User: My target is a winged helix family transcriptional regulator from Chloroflexota, possibly just one domain of it, and my binder is a nanobody.

Target: MSSDDTSGLKISNVTIDREGRQVYCCGQPVELTWLQFNLLVYLCDNANRVCFYDELLEHAWHYDPDPGDWPIVRLAISRLRKSFQDCLNCKGVSLQIRTVRQIGYSVQISKSSQTGNM

Starting binder: QVQLVESGGGSVQAGGSLRLSCAASGYTDSINVMAWFRQAPGKGDERVAVIDPKYGRTNYADSVKGRFTISQDNAKNTVYLQMNSLKPEDTALYYCASHSLVLGGDDNYNWGQGTQVTVSS

Folding the sequences together gives this model.
């Protein structure tokens, strides 16, 4: 049976293969840990919406939220951003993860004409 | 631009209730999050309650869970904070904030001027 690739998520120069748990940037694999993949998928499934800290802990880490665990989210987001900074050399619109201080994070889908990458 | 105007602050005895209002005007269709923050003497800002007005998700600081309720009236572009069972520790300047992923771009908030809540024992 062939996999249904409608489960993939494509944000400009980033492709997410949910079934294979693989992420590509301009066709090249991006190495992510299991946790980074879960976090990315949840953020992308909820793109252009602010995902709250407790929401991210519950859905990406799969345990009851504890405010003492919010630094774990901040560290994971920082590492995830770094993994996509290596895509900056490919053309087009890049995935952007925005911080909303004391509330959470959001993935933004930039227009193809934007130069939000560095 | 979004302007935020708070009202409903005042003085109350411990155990009492107050209801704060935050009226938003300007580019309100772009707001992604509305929140109440507070700043007590000697402490930094604390996010008390937050609401996603489009999807209805809310979250509260542990210190106020079960006592405070954030709600909205989208027809009036207004969010409310119902504060019950008030404690002296709730004494603070309460201020409303909005965040727009479109207008702000980054982590910029739009802030109200604040309304004082004082809870005496």
């Amino acid at each position: 049976m062939s996999s249904d690739d409608t489960s993939g998520l494509k944000i400009s120069n980033v492709t997410i293969d949910r079934e294979g748990r693989q992420v590509y940037c301009c066709g090249q694999p991006v190495e992510l840990t299991w946790l980074q993949f879960n976090l990315l998928v949840y953020l992308c499934d909820n793109a252009n919406r602010v995902c709250f800290y407790d929401e991210l802990l519950e859905h990406a880490w799969h345990y009851d939220p504890d405010p003492g665990d919010w630094p774990i989210v901040r560290l994971a987001i920082s590492r995830l951003r770094k993994s996509f900074q290596d895509c900056l050399n490919c053309k087009g619109v890049s995935l952007q993860i925005r911080t909303v201080r004391q509330i959470g994070y959001s993935v933004q889908i930039s227009k193809s004409s934007q130069t939000g990458n560095m | 631009q979004v302007q935020l105007v708070e009202s409903g602050g005042g003085s109350v005895q411990a155990g009492g209730s107050l209801r704060l209002s935050c009226a938003a005007s300007g580019y309100t269709d772009s707001i992604n999050v509305m929140a109440w923050f507070r700043q007590a003497p000697g402490k930094g800002d604390e996010r008390v309650a937050v609401i996603d007005p489009k999807y209805g998700r809310t979250n509260y600081a542990d210190s106020v869970k079960g006592r405070f309720t954030i709600s909205q009236d989208n027809a009036k572009n207004t969010v409310y904070l119902q504060m019950n069972s008030l404690k002296p520790e709730d004494t603070a300047l309460y201020y409303c904030a909005s965040h727009s992923l479109v207008l702000g771009g980054d982590d910029n908030y739009n802030w109200g001027q604040g309304t004082q809540v004082t809870v005496s024992s």

What is the site like?

Advisor: It combines the target's hydrophobic Val50, Phe52, Val100 and Ile103 with charged residues, including Arg49, Asp54, Glu55, Arg98 and Arg101. Numbering is sequential along each chain, not by an antibody scheme. All structures and binding effects here are computed, with no experimental test.

User: Call the best design so far the reference. Can a design with V50T, G105N, D107E and Y109F out-bind the starting one?

Advisor: No, it is predicted to fall short. Binder Phe109 still packs against target Ile103 but lacks the hydroxyl for tyrosine's hydrogen bond to the target's Arg101 backbone. Binder Thr50 also brings a polar group to a hydrophobic patch. Either could outweigh binder Glu107's closer contact with Arg101.

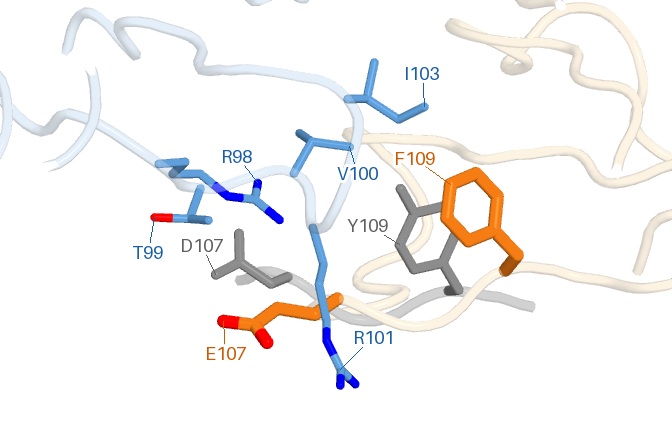
Y109F and D107E near target Arg101 and Ile103, with old side chains gray, new ones orange and target residues blue. The close-ups each come from a single predicted structure, whose polar contacts are dashed; the description keeps to bonds found in a majority of the models.

User: Is a design with Y55N, T58I, H99V and G104P a weaker or stronger partner?

Advisor: Stronger, the predictions suggest, so it becomes the reference. In CDR3, Val99 keeps histidine's contact with target Val100, and may suit that nonpolar neighbor better. Binder Asn55 largely gives up tyrosine's contact with target Arg49, while Ile58 and Pro104 only graze the target. No one mutation can take the credit.

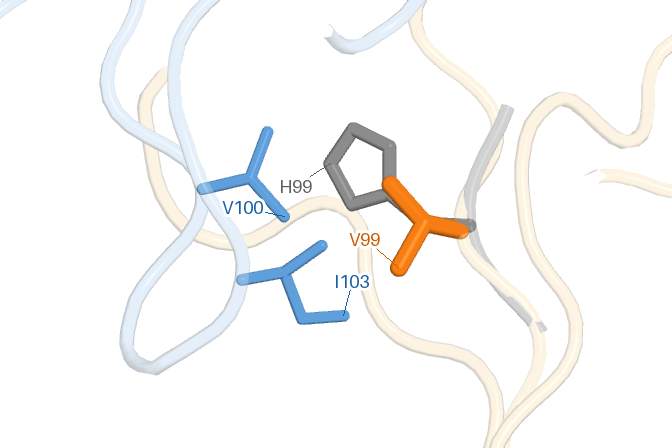
H99V near target Val100 and Ile103, with the old binder laid onto the new pose.

User: Do P104I and Y109T push affinity up or down?

Advisor: Down, as modeled. Binder Tyr109 lies against target Val100 and Ile103 and bonds to the Arg101 backbone, whereas threonine makes no lasting contact, probably being too short. Binder position 104 brushes target Arg98 either way.

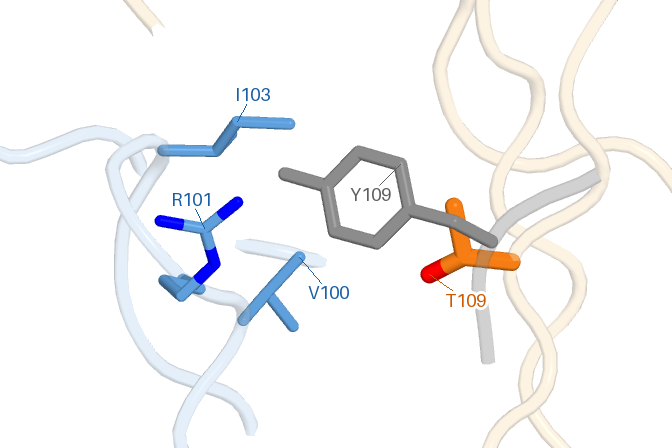
Y109T beside target Val100, Arg101 and Ile103.

User: Does a design with N32D, R57D, N59S and L101A lose or gain affinity?

Advisor: It loses a great deal of predicted affinity. In the reference, binder Arg57 forms a salt bridge with target Glu55, binder Asn32 and Asn59 make hydrogen bonds, and binder Leu101 covers target Val50. Aspartate could repel Glu55, but the new complex is too uncertain to read contacts from.

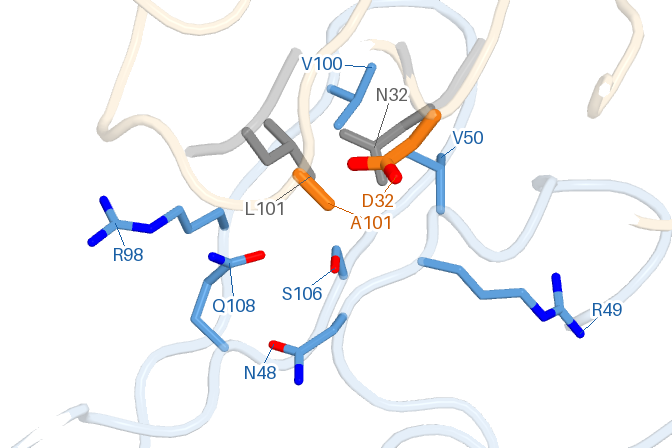
L101A and N32D near target Asn48, Val50 and Gln108.

User: Would binding be better or worse after L101A, P104A, D106G and Y109F?

Advisor: Worse, by prediction. Binder Ala101 touches target Asn48 but loses leucine's packing against Val50 and Gln108, and binder Phe109 again lacks tyrosine's hydrogen bond. Both losses plausibly matter, while the other two positions only skim the target.

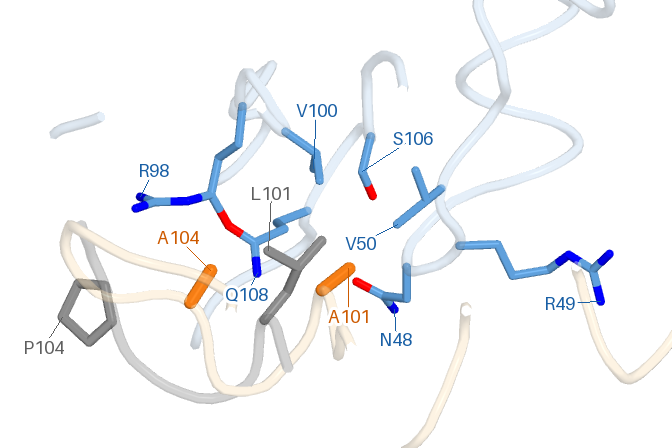
L101A and P104A near target Val50, Arg98 and Gln108.

User: Can a design with V99I and D106P out-bind the reference?

Advisor: No, its computed binding falls short. Though larger than valine, binder Ile99 only grazes target Val100, and binder Tyr109 loses its packing against Val100 and Ile103. The added bulk or the rigid proline may shift CDR3.

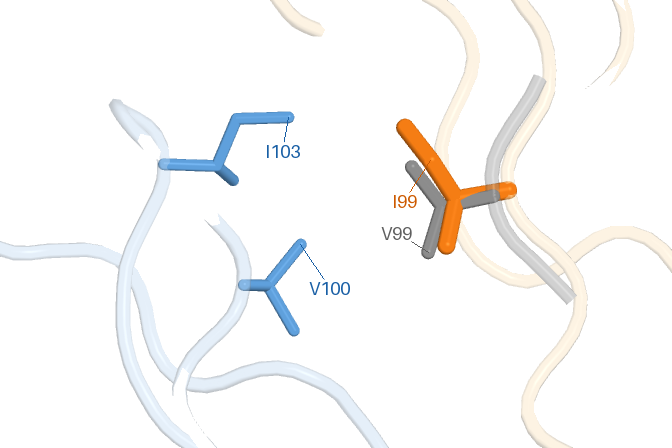
V99I beside target Val100 and Ile103.

User: Do R57W and Y109I make a weaker or stronger partner?

Advisor: Much weaker, the predictions indicate. Tryptophan cannot replace the salt bridge to target Glu55, nor can isoleucine's side chain bond to the target's Arg101 backbone. That is chemical inference, since no reliable binding arrangement emerges.

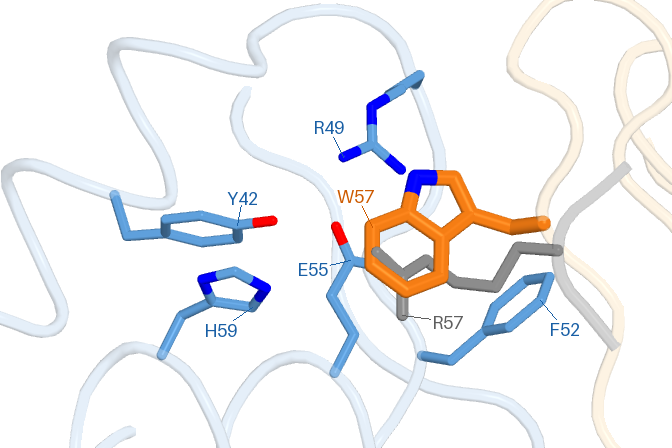
R57W near target Arg49, Phe52 and Glu55.

User: Which way do N32R and V50L push affinity?

Advisor: Sharply down in the prediction. Both new residues keep the old contacts: binder Arg32 with the target's Asn48 backbone, and binder Leu50 with target Phe52 and Ile103. Binder Tyr109 slips off Ile103 and binder Asp62 off target Pro67, but new salt bridges also appear, so the contacts don't explain so large a drop.

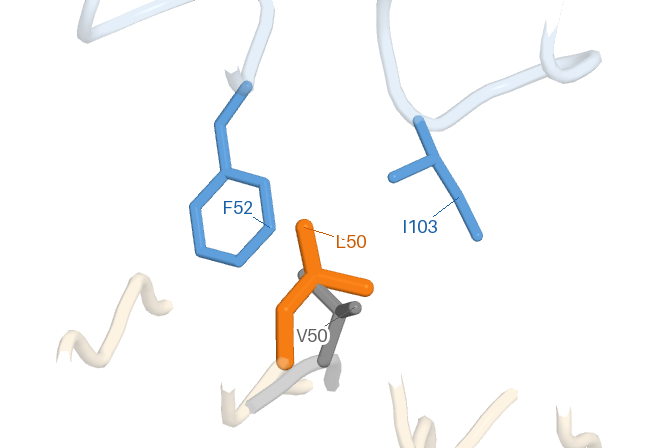
V50L beside target Phe52 and Ile103.

User: Is affinity lost or gained with R57F, V102T, P104K and D106L?

Advisor: A large loss is expected. Binder Phe57 still meets target Phe52 but cannot pair with Glu55, and binder Tyr109 leaves target Ile103. A new backbone hydrogen bond from binder Thr102 to target Arg98 apparently doesn't compensate.

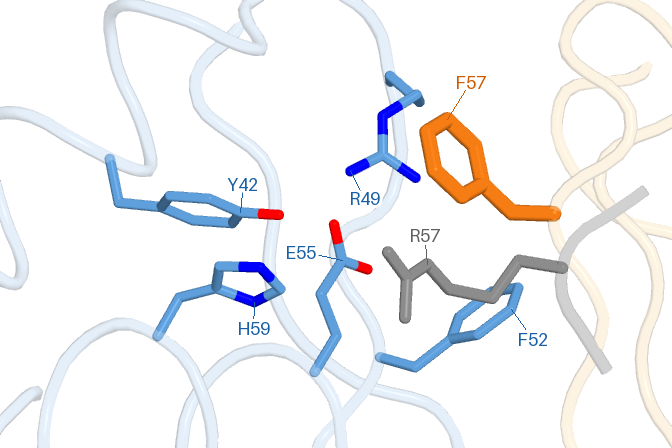
R57F near target Arg49, Phe52 and Glu55.

User: Would the nanobody bind better or worse after N32Q, L103T, G105H and Y109D?

Advisor: Far worse, as modeled. Binder Asp109 keeps none of tyrosine's contacts, and a short, charged side chain seems ill suited to target Val100 and Ile103. Binder positions 103 and 105 also lose their backbone hydrogen bonds to target Arg98, and position 32 its bond to target Asn48, though His105 finds target Gln96.

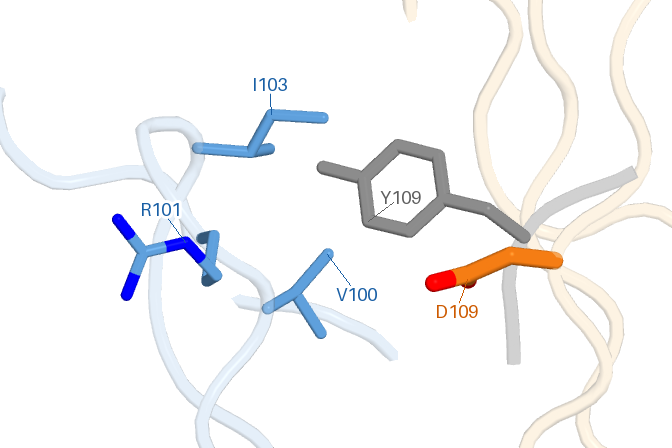
Y109D beside target Val100, Arg101 and Ile103.

User: Can a design with V50F and D106L out-bind the reference?

Advisor: No, it is expected to fall short. Binder Phe50 retains valine's partners, target Phe52 and Ile103, and binder Leu106 gains a backbone bond to target Arg98. However, binder Val33 and Asn59 lose packing against target Ile103 and Asp54 respectively, perhaps displaced by the ring.

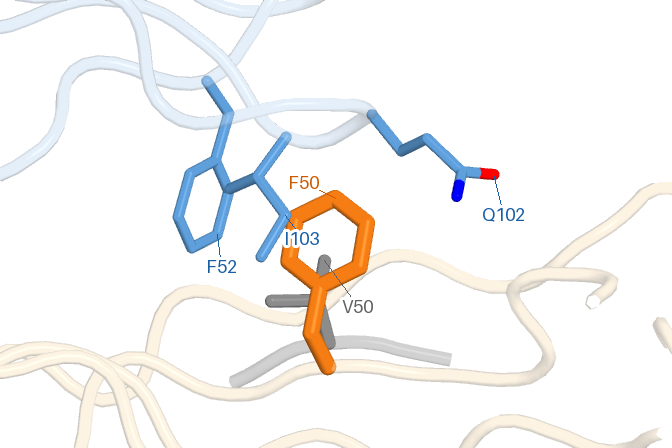
V50F near target Phe52, Gln102 and Ile103.

User: Is a design with R57K, N59R, V99I and D106Y a weaker or stronger partner?

Advisor: Weaker, it appears from the predictions. Binder Lys57 keeps the salt bridge to target Glu55 but loses arginine's packing against Phe52, hinting that charge alone is not enough. Binder Arg59 trades a hydrogen bond with target Asp54 for a salt bridge with Glu58, and binder Tyr109 comes off target Ile103.

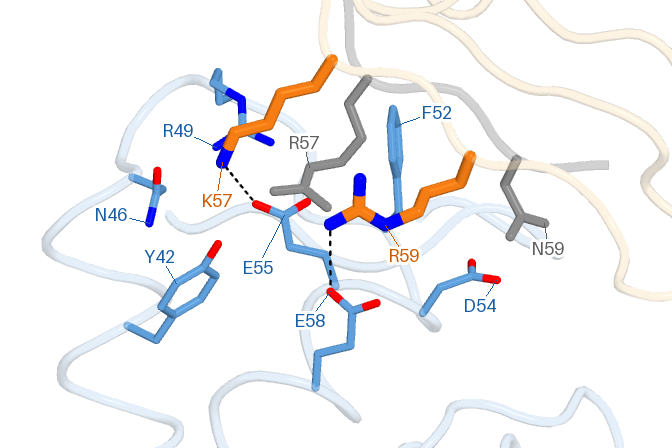
R57K and N59R near target Phe52, Asp54, Glu55 and Glu58.

User: Do R57D and L101N move affinity up or down?

Advisor: Far down, by prediction, with no dependable placement of the binder. Presumably aspartate is unwelcome beside target Glu55, and polar asparagine is a poor substitute for leucine against target Val50.

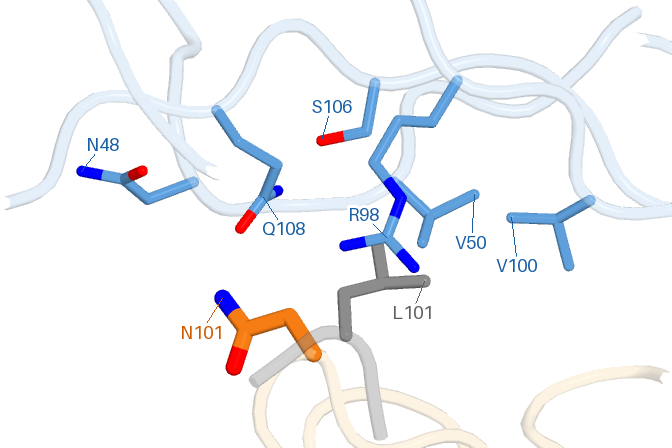
L101N near target Val50, Arg98 and Gln108, with the variant laid onto the earlier design's pose.

User: Does the binder lose or gain affinity with V50Y, R57Y, L101I and Y109H?

Advisor: It is predicted to lose heavily. Four side chains that pack against the target's hydrophobic residues change together, and the charge that pairs with target Glu55 disappears. The modeled complex is too uncertain to show which matters most.

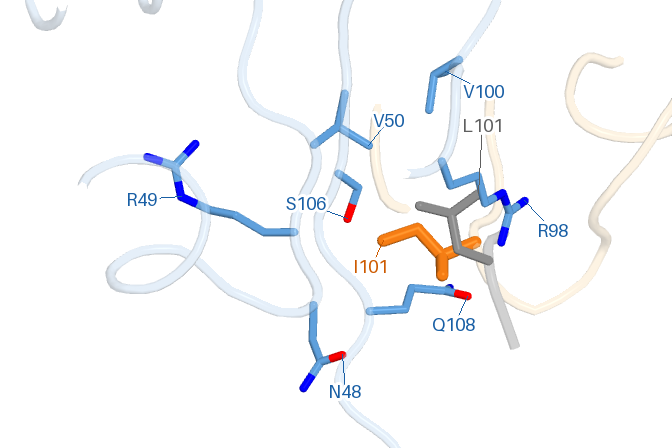
L101I near target Val50, Ser106 and Gln108.

User: Would binding be better or worse after P53V and L103V?

Advisor: Better, as computed, making this the new reference. Binder position 53 has no stable target contact before or after, and binder Val103 keeps leucine's backbone bond to target Arg98. The benefit may be indirect, through loop positioning: binder Arg47 gains a backbone hydrogen bond to target Gln102, and binder Asn59 and Leu101 gain packing against target Phe52 and Ser106 respectively. Binder Val33 and Tyr109 lose some packing, however.

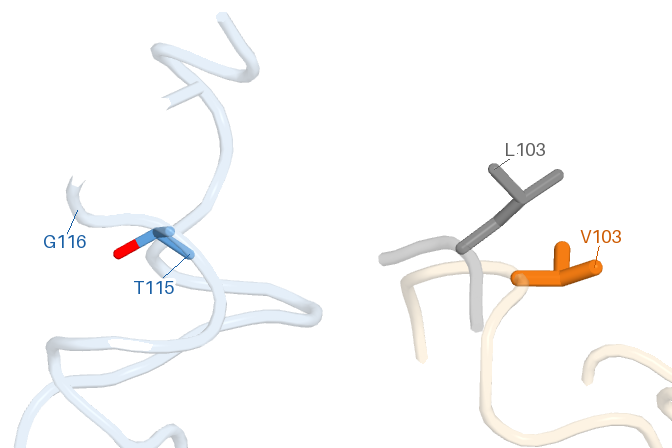
L103V with target Thr115 and Gly116.

User: Can a design with L101Y and D106N out-bind this reference?

Advisor: No, it falls far short in the prediction. Binder Tyr101 adds hydrogen bonds to the target backbone at Asn48, Arg49 and Val50, but binder positions 101 and 103 lose their backbone bonds to target Arg98. Binder Asn106 also loses aspartate's hold on target Thr99. The new bonds seem to come at the expense of CDR3's fit along that strand.

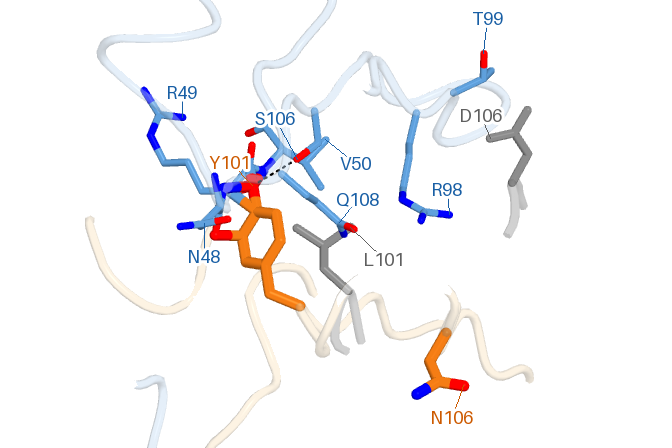
L101Y and D106N near target Asn48, Val50, Arg98 and Thr99.

User: Which design is best overall?

Advisor: The one carrying Y55N, T58I, H99V and G104P, followed by P53V and L103V. It is predicted to bind far better than the start, with moderate confidence in its interface.

Final binder: QVQLVESGGGSVQAGGSLRLSCAASGYTDSINVMAWFRQAPGKGDERVAVIDVKNGRINYADSVKGRFTISQDNAKNTVYLQMNSLKPEDTALYYCASVSLVVPGDDNYNWGQGTQVTVSS

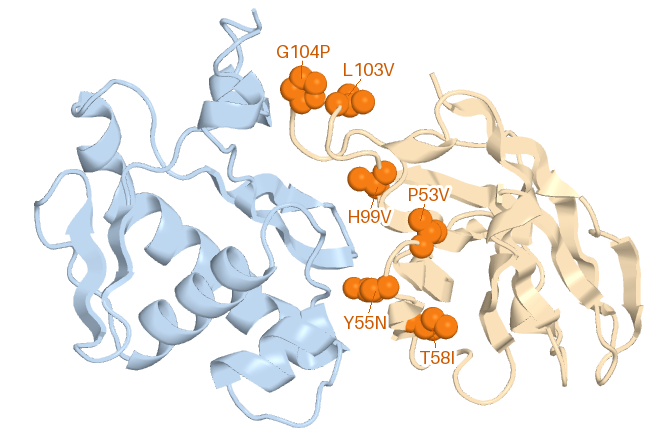
The whole final complex, with the target pale blue, the binder pale orange and side chains that differ from the start as orange spheres.

User: What does this target want from a binder?

Advisor: No mutation appears alone, so these preferences are inferred. The predictions favor side chains that combine packing with a polar bond: binder Arg57 against target Phe52 and Glu55, Asn59 against target Phe52 and Asp54, and Tyr109 against target Ile103 and the Arg101 backbone.

They also favor modest aliphatic side chains on the hydrophobic surface: binder Val50 against target Phe52 and Ile103, Val99 against target Val100, and Leu101 against target Val50. Around these, the CDR3 backbone at positions 101, 103 and 105 bonds to target Arg98, binder Asp106 and Asp107 hold target Thr99 and Arg101, and framework Arg47 holds target Gln102.

The predicted gains come with changes at the margins and valine at binder position 99, leaving the main contact residues in place. The predictions disfavor designs with acidic or aromatic residues at binder position 57, or with replacements for binder Asn32, Val50, Leu101, Asp106 or Tyr109, even conservative ones.